An arginine at the end of a helix stands out in this binding site, its long, positively charged side chain met by serines and acidic residues of the starting antibody. It belongs to the target, an HTH cro/C1-type domain-containing protein from Bacillota, and the binder is an antibody Fv. All structures and outcomes described here are a model's predictions, and none comes from experiment.

Target sequence: MQHFSEIVRATMARKRLKISDLARKTGYSQQYISDLLAGNRRWNETTIDKVCKALNLVVEIKSKEHNNTGAVG

Starting design: VH: EVQLVESGGGLVQPGGSLRLSCAASGFTLSFSFIHWVRQAPGKGLEWVASIVAILDDKSYADSVKGRFTISADTSKNTAYLQMNSLRAEDTAVYYCARYKFYYFSYWGQGTLVTVSS VL: DIQMTQSPSSLSASVGDRVTITCRASQSVNDFFAWYQQKPGKAPKLLIYSYNNRHSGVPSRFSGSRSGTDFTLTISSLQPEDFATYYCQQFQFEPLTFGQGTKVEIK

Folding the sequences together gives this model.
């Protein structure tokens, strides 16, 4: 989930969205958003979904065929 | 270990073109927020461009829009900066950098671009 | 766009001195603020991230603080290896911007 925080931060910087804007769009507190982005709180299915909707992002999970090695990310 | 290695710098005439490479190792570039930052001789740091490779999401400083193109080849774990219509004021050391929230930040060693007649 | 204004542009100090460098953002940058150290001919190195967290391996004599949009880097007892140029940077909004730098020289 470290990568998700980086993607969210990059998207916010580009769209010029403050933490307060994301808090307003998601209904979460500013502190809760800050804690998610800093890694002080874990992302879960609900928080990912709400933040992705607020930022117009889609999370896709795709398998790597016949990949028996541990993939990062 | 995390490494970023720039290459492709050199001497070029005004109006010319040059492509810089940033080869990444020790991490997966596809999920990373990669930047080009430049520093003119004796001057400060200036952000030039950035990419989120997996999104193909690119941004540019106003001073380079329309002339520079950032890209990534995730199969080679390498980012690129295509520089066209070069001007004397583009003369700088060009660093590629990974800005990671609160754990580490990595910079390459830089590659010098000199734009001169 | 967010402007980052560093003060002073340069200073001279002796080993053992307490050094303070300031950086003012033209608008709020929250925690998306960092300090870098750069020595001649070298790439910048991250010193402080999120305005007050030392990066791994950074000596405890370096500290950062914030008051509103004013950020401070403090070196509590200057060492010979600390003579360098220091840059602040904001990561709140693109375009990402740096301060103009503060050169710390030996007196």

Numbering is sequential along each chain, with no antibody scheme applied. Binder residues carry the prefix VH or VL, and residues without one are the target's. The arginine is Arg14, and its helix also presents His3, Glu6, Ile7, Arg9, Ala10 and Ala13. A loop bearing Arg16, Leu17 and Lys18 leads on to Ile19, while Leu37 and Ala38 lie on another helix.

The first candidate changes VH phenylalanine 31 to tyrosine and VH serine 50 to isoleucine. The phenylalanine, in CDR-H1, rests against His3, and the serine, in CDR-H2, hydrogen-bonds to Arg14. The pair is predicted to be deleterious. No reliable pose emerges; isoleucine cannot keep the serine's hydrogen bond, but either edit could be responsible.

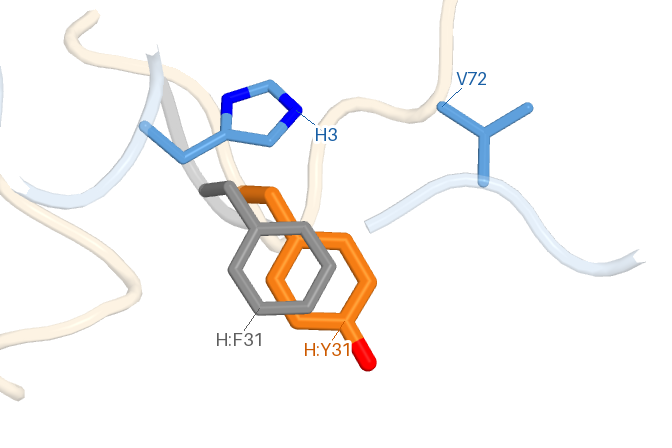
VH phenylalanine 31 to tyrosine beside His3 and Val72, with the old side chain in gray, the new one in orange and target residues in blue. The close-ups each come from a single predicted structure, whose polar contacts are dashed; the description keeps to bonds found in a majority of the models.

Returning to the start, a candidate takes VH phenylalanine 101 to histidine and VL phenylalanine 93 to tyrosine. The former, in CDR-H3, covers Leu37 and Ala38, and the latter, in CDR-L3, lies along Arg16, Leu17 and Lys18. By the model, this design is less likely to bind. Its placement is uncertain, perhaps because both edits add polarity to rings used for packing.

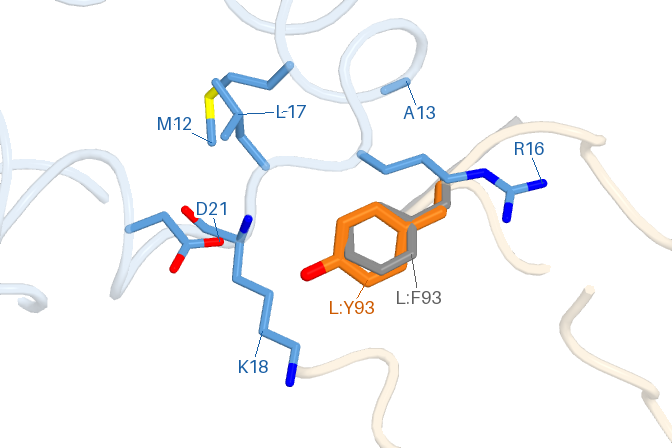
VL phenylalanine 93 to tyrosine, with Met12, Ala13, Arg16, Leu17, Lys18 and Asp21.

VH serine 50 to isoleucine, at the hydrogen bond to Arg14, is next paired with VL phenylalanine 32 to aspartate, whose CDR-L1 ring contacts Arg9 and Ile19. The prediction is deleterious, with no dependable pose. Aspartate might seem a natural partner for Arg9, but it gives up the nonpolar surface facing Ile19. Its effect cannot be separated from the isoleucine's.

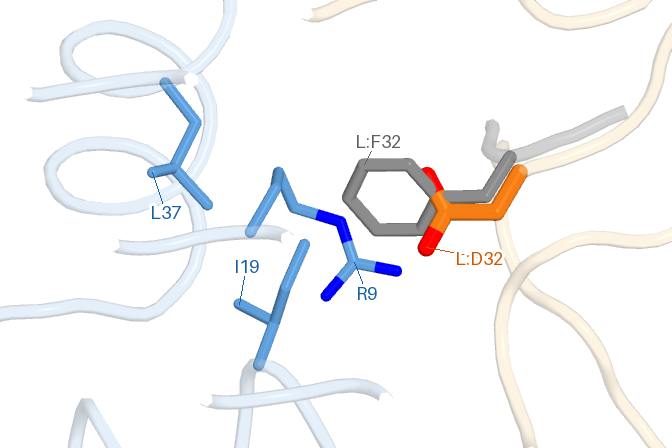
VL phenylalanine 32 to aspartate, with Arg9, Ile19 and Leu37.

Another candidate changes VH serine 50 to glutamine and VH serine 59 to glycine, both at hydroxyls that hydrogen-bond to Arg14. Binding becomes less likely by the model, which cannot settle on a pose. Small polar side chains may fit best around this arginine, although VH position 50 is never edited alone.

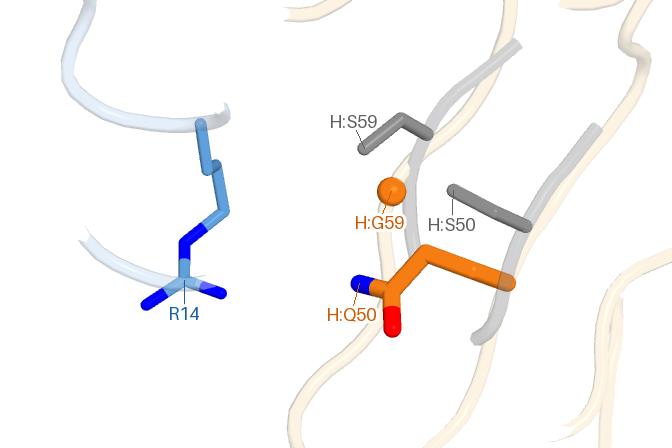
VH serine 50 to glutamine and VH serine 59 to glycine, near Arg14.

VH phenylalanine 101 to leucine, at the contact with Leu37 and Ala38, comes together with VL glutamate 94 to leucine. The glutamate packs against Ala13 and Arg14, forms a salt bridge with Arg14 and makes backbone hydrogen bonds with Ala13 and Arg16. The combination is predicted to be beneficial, and both edits enter the best design so far. VH Leu101 now meets Arg9 and Leu37, while VL Leu94 keeps the packing and backbone bonds without the salt bridge. That bridge may be dispensable because VH Asp57 also pairs with Arg14, but neither leucine can be credited alone.

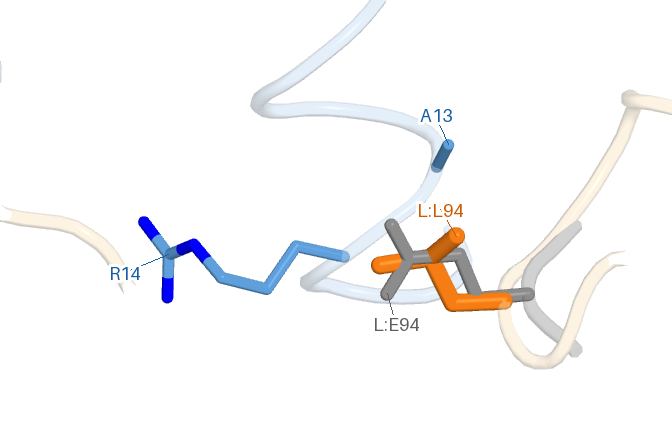
VL glutamate 94 to leucine, with Ala13 and Arg14.

On this new background, VL phenylalanine 93 to tyrosine is tried by itself, at the ring lying along Arg16, Leu17 and Lys18. It is predicted to be strongly deleterious, and no credible pose remains. Only a hydroxyl has been added, which suggests that the ring's tip has no room or no partner for a polar group.

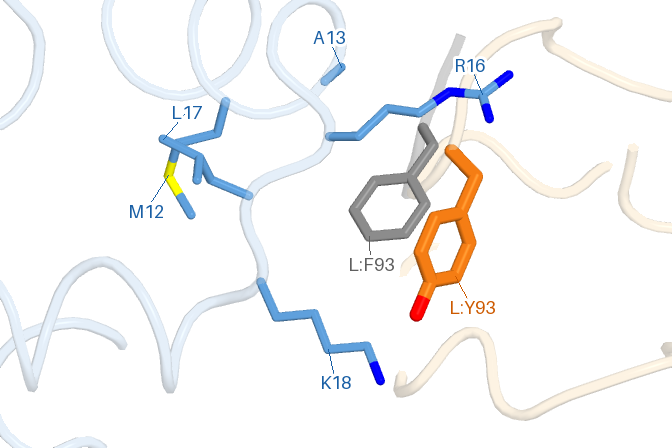
VL phenylalanine 93 to tyrosine, with Met12, Ala13 and the Arg16 to Lys18 loop.

The next candidate takes VH phenylalanine 33 to leucine and VH leucine 55 to phenylalanine. In the best design so far, the first sits over Ala10 and the second, in CDR-H2, against Ile7 and Leu57. The model finds the result much less likely to bind and cannot place it reliably. Both sites stay hydrophobic, so shape is the probable cause: too little cover for Ala10, too much bulk beside Ile7, or both.

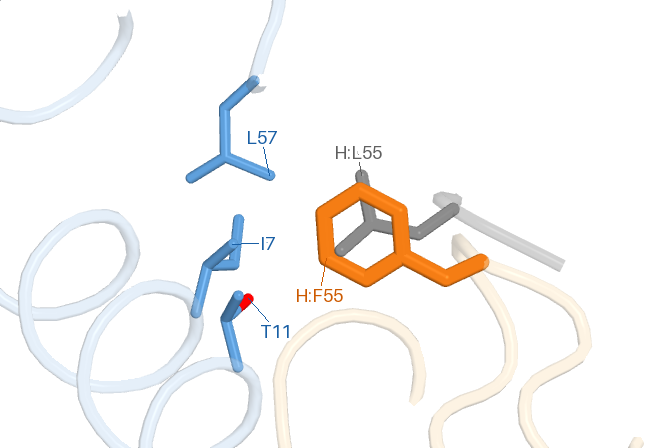
VH leucine 55 to phenylalanine, with Ile7, Thr11 and Leu57.

VL phenylalanine 93 to leucine puts a branched side chain where the ring contacts the Arg16 to Lys18 loop. The predicted effect is strongly deleterious, leaving the pose unresolved. Hydrophobicity alone seems insufficient here, and the loop may need a broad, flat face.

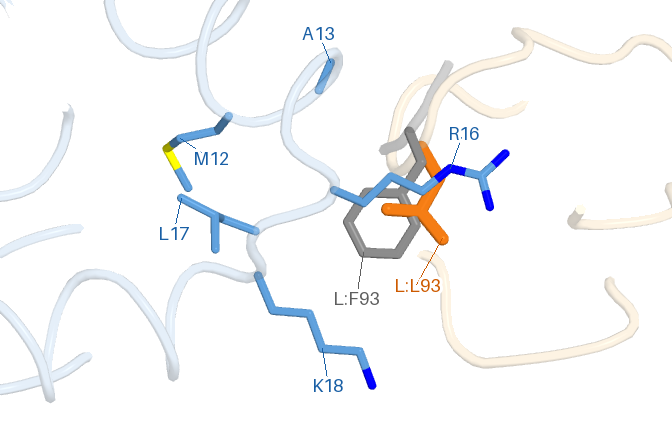
VL phenylalanine 93 to leucine, with Met12, Ala13, Arg16, Leu17 and Lys18.

One candidate combines VH aspartate 57 to glutamate, VH tyrosine 103 to threonine and VL glutamine 27 to asparagine. The aspartate packs against Arg14 and forms a salt bridge with it, whereas the other two make no lasting contact with the target. By the model, binding is far less likely, and no arrangement is convincing. The longer glutamate may misplace the charge, though the other edits could disturb the antibody's loops.

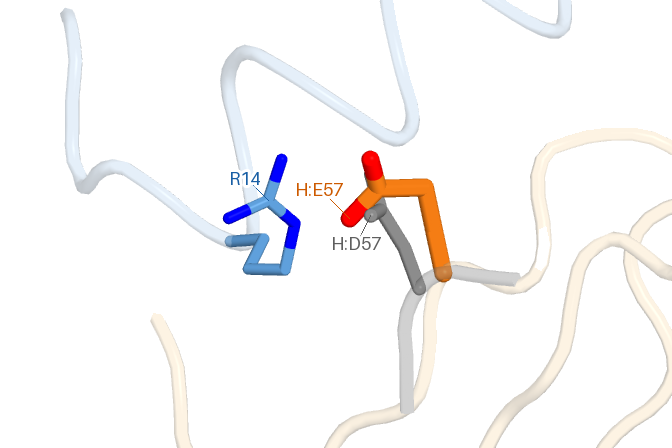
VH aspartate 57 to glutamate, beside Arg14.

VH serine 32 to aspartate, VH leucine 55 to tryptophan and VL phenylalanine 93 to leucine are then made together. The serine only grazes Glu6, the leucine contacts Ile7 and Leu57, and the phenylalanine lines the Arg16 to Lys18 loop. The set is predicted to be highly deleterious and yields no trustworthy pose. Since the VL edit has a similar effect alone, little can be concluded about the other two.

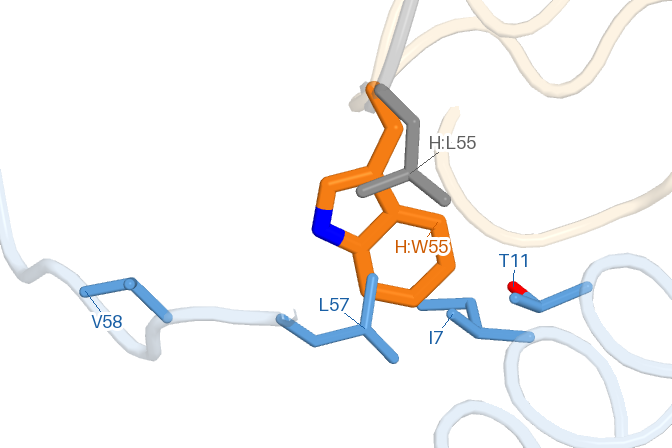
VH leucine 55 to tryptophan, with Ile7, Thr11, Leu57 and Val58.

VL phenylalanine 93 to glutamine offers the same loop a flexible, polar side chain in place of the ring. This candidate is much less likely to bind, by the model, and lacks a settled pose. Taken with tyrosine and leucine, it points to a site that needs both the shape of a ring and a wholly nonpolar surface.

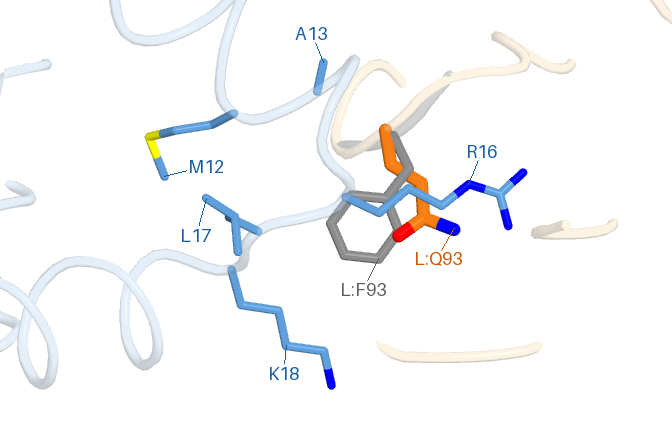
VL phenylalanine 93 to glutamine, with Met12, Ala13, Arg16, Leu17 and Lys18.

A further candidate changes VH phenylalanine 31 to tyrosine, VH leucine 55 to arginine and VH aspartate 57 to glutamine. These positions contact, respectively, His3, the Ile7 and Leu57 patch, and Arg14. Together the edits are predicted to be severely deleterious, with no reliable placement. A charge on a hydrophobic patch and the loss of a salt bridge are both plausible causes.

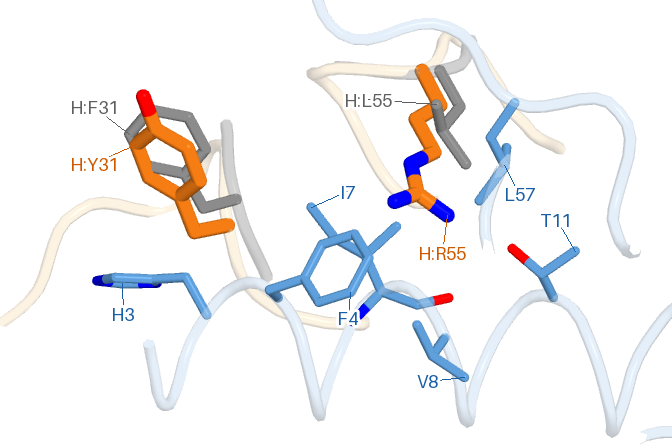
VH leucine 55 to arginine and VH phenylalanine 31 to tyrosine, with His3, Phe4, Ile7, Val8, Thr11 and Leu57.

VL glutamine 92 to glycine alters a CDR-L3 residue whose backbone hydrogen-bonds to Arg9. The model predicts a deleterious effect and leaves the pose in doubt. Glycine retains the backbone atoms, so the contact itself does not explain the result; added flexibility may loosen the loop.

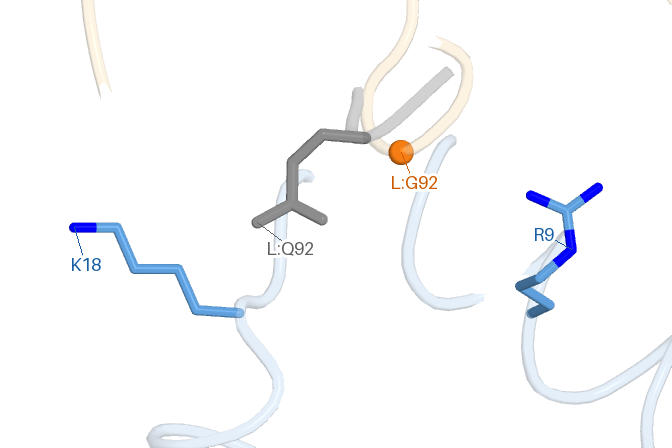
VL glutamine 92 to glycine, with Arg9 and Lys18.

VH phenylalanine 33 to tryptophan enlarges the CDR-H1 ring over Ala10. The edit is predicted to be beneficial and joins the best design so far. Tryptophan keeps the Ala10 contact and also reaches Ala13. These small alanines probably leave a shallow stretch of helix that a wider ring covers more fully.

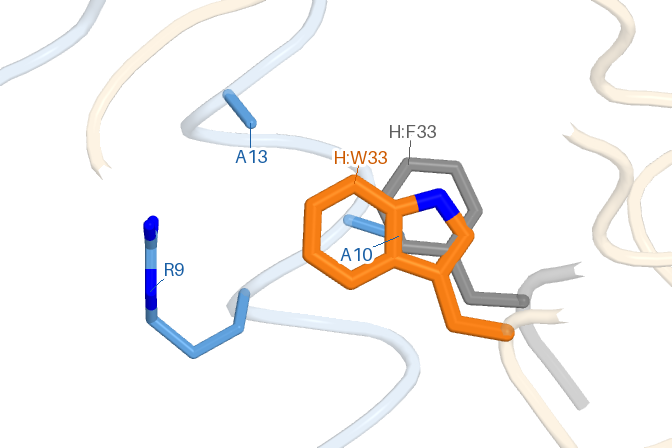
VH phenylalanine 33 to tryptophan, with Arg9, Ala10 and Ala13.

VL phenylalanine 32 to tryptophan makes the same substitution at the ring contacting Arg9 and Ile19. Its predicted effect is about neutral, and the phenylalanine is kept. The tryptophan stays against Arg9 but trades Ile19 for Leu37, apparently an even exchange.

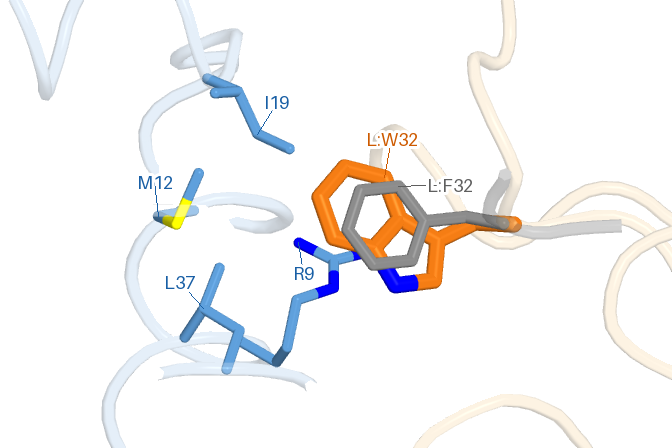
VL phenylalanine 32 to tryptophan, with Arg9, Met12, Ile19 and Leu37.

The following candidate takes VH isoleucine 54 to valine, VH tyrosine 102 to leucine and VL asparagine 30 to aspartate. The isoleucine only brushes Ile7, the tyrosine rests on Ala38, and the asparagine makes faint contact with Ile19. By the model, this design is more likely to bind, and all three edits are carried forward. VH Val54 packs against Ile7, VH Leu102 keeps Ala38, and VL Asp30 both packs against Ile19 and hydrogen-bonds to its backbone. VH Trp33 also gains contact with Arg9. A carboxylate is a good acceptor for a backbone amide, but the gain may come from any of these adjustments.

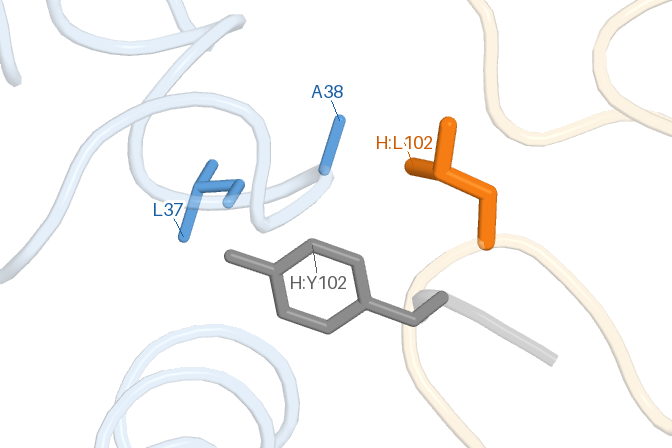
VH tyrosine 102 to leucine, with Leu37 and Ala38.

VH threonine 28 to tyrosine is combined with VH tryptophan 33 to glycine and VL phenylalanine 91 to lysine. The threonine lightly touches His3, the tryptophan spans Arg9, Ala10 and Ala13, and the phenylalanine's backbone hydrogen-bonds to Arg9. The prediction is strongly deleterious, without a dependable pose. Glycine removes the ring covering the helix and lysine brings positive charge near Arg9, either of which could account for it.

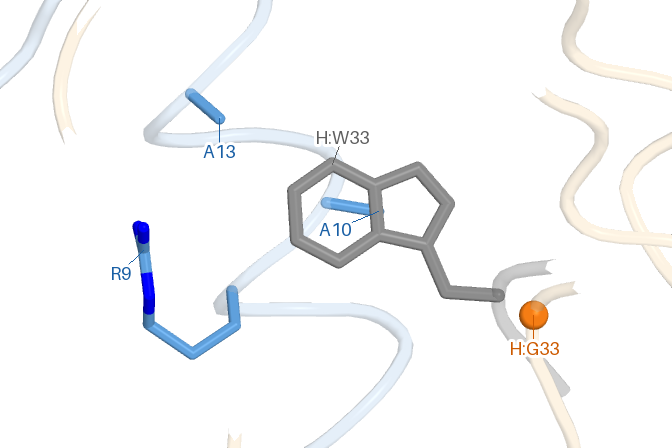
VH tryptophan 33 to glycine, with Arg9, Ala10 and Ala13.

The best design overall therefore carries VH Trp33, VH Val54, VH Leu101, VH Leu102, VL Asp30 and VL Leu94. By the model it is far more likely to bind than the start, although its predicted interface is only moderately confident.

Final design: VH: EVQLVESGGGLVQPGGSLRLSCAASGFTLSFSWIHWVRQAPGKGLEWVASIVAVLDDKSYADSVKGRFTISADTSKNTAYLQMNSLRAEDTAVYYCARYKLLYFSYWGQGTLVTVSS VL: DIQMTQSPSSLSASVGDRVTITCRASQSVDDFFAWYQQKPGKAPKLLIYSYNNRHSGVPSRFSGSRSGTDFTLTISSLQPEDFATYYCQQFQFLPLTFGQGTKVEIK

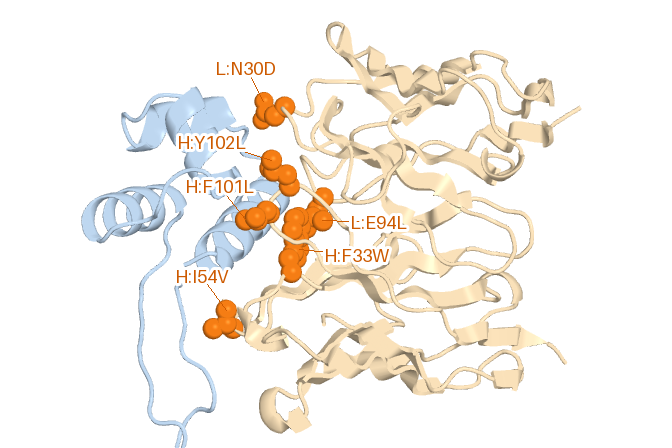
The whole final complex, with the target in pale blue, the binder in pale orange and side chains that differ from the start as orange spheres.

For this target, the predictions favor close nonpolar packing supported by well-placed polar contacts. The clearest preferences, each tested by single edits, are tryptophan at VH 33, over the alanines of the helix, and phenylalanine at VL 93, along the Arg16 to Lys18 loop. Either of these rings serves at VL 32, beside Arg9. Evidence from combined edits favors aliphatic side chains at VH 54 and 55 by Ile7, at VH 101 and 102 by Ala38, and at VL 94 by Ala13 and Arg14, along with aspartate at VL 30 for the Ile19 backbone.

The modelled interface also retains VH Phe31 on His3, VH Tyr99 on Glu6 and Arg9, and salt bridges from VH Asp57 to Arg14, VH Arg98 to Glu6 and VL Asp1 to Arg16. The CDR-L3 backbone bonds to Arg9, Ala13 and Arg16. The predictions argue against tyrosine, leucine or glutamine at VL 93 and glycine at VL 92. Less certainly, they discourage shrinking VH 33, adding bulk or charge at VH 55, and replacing VH Ser50 or VH Asp57.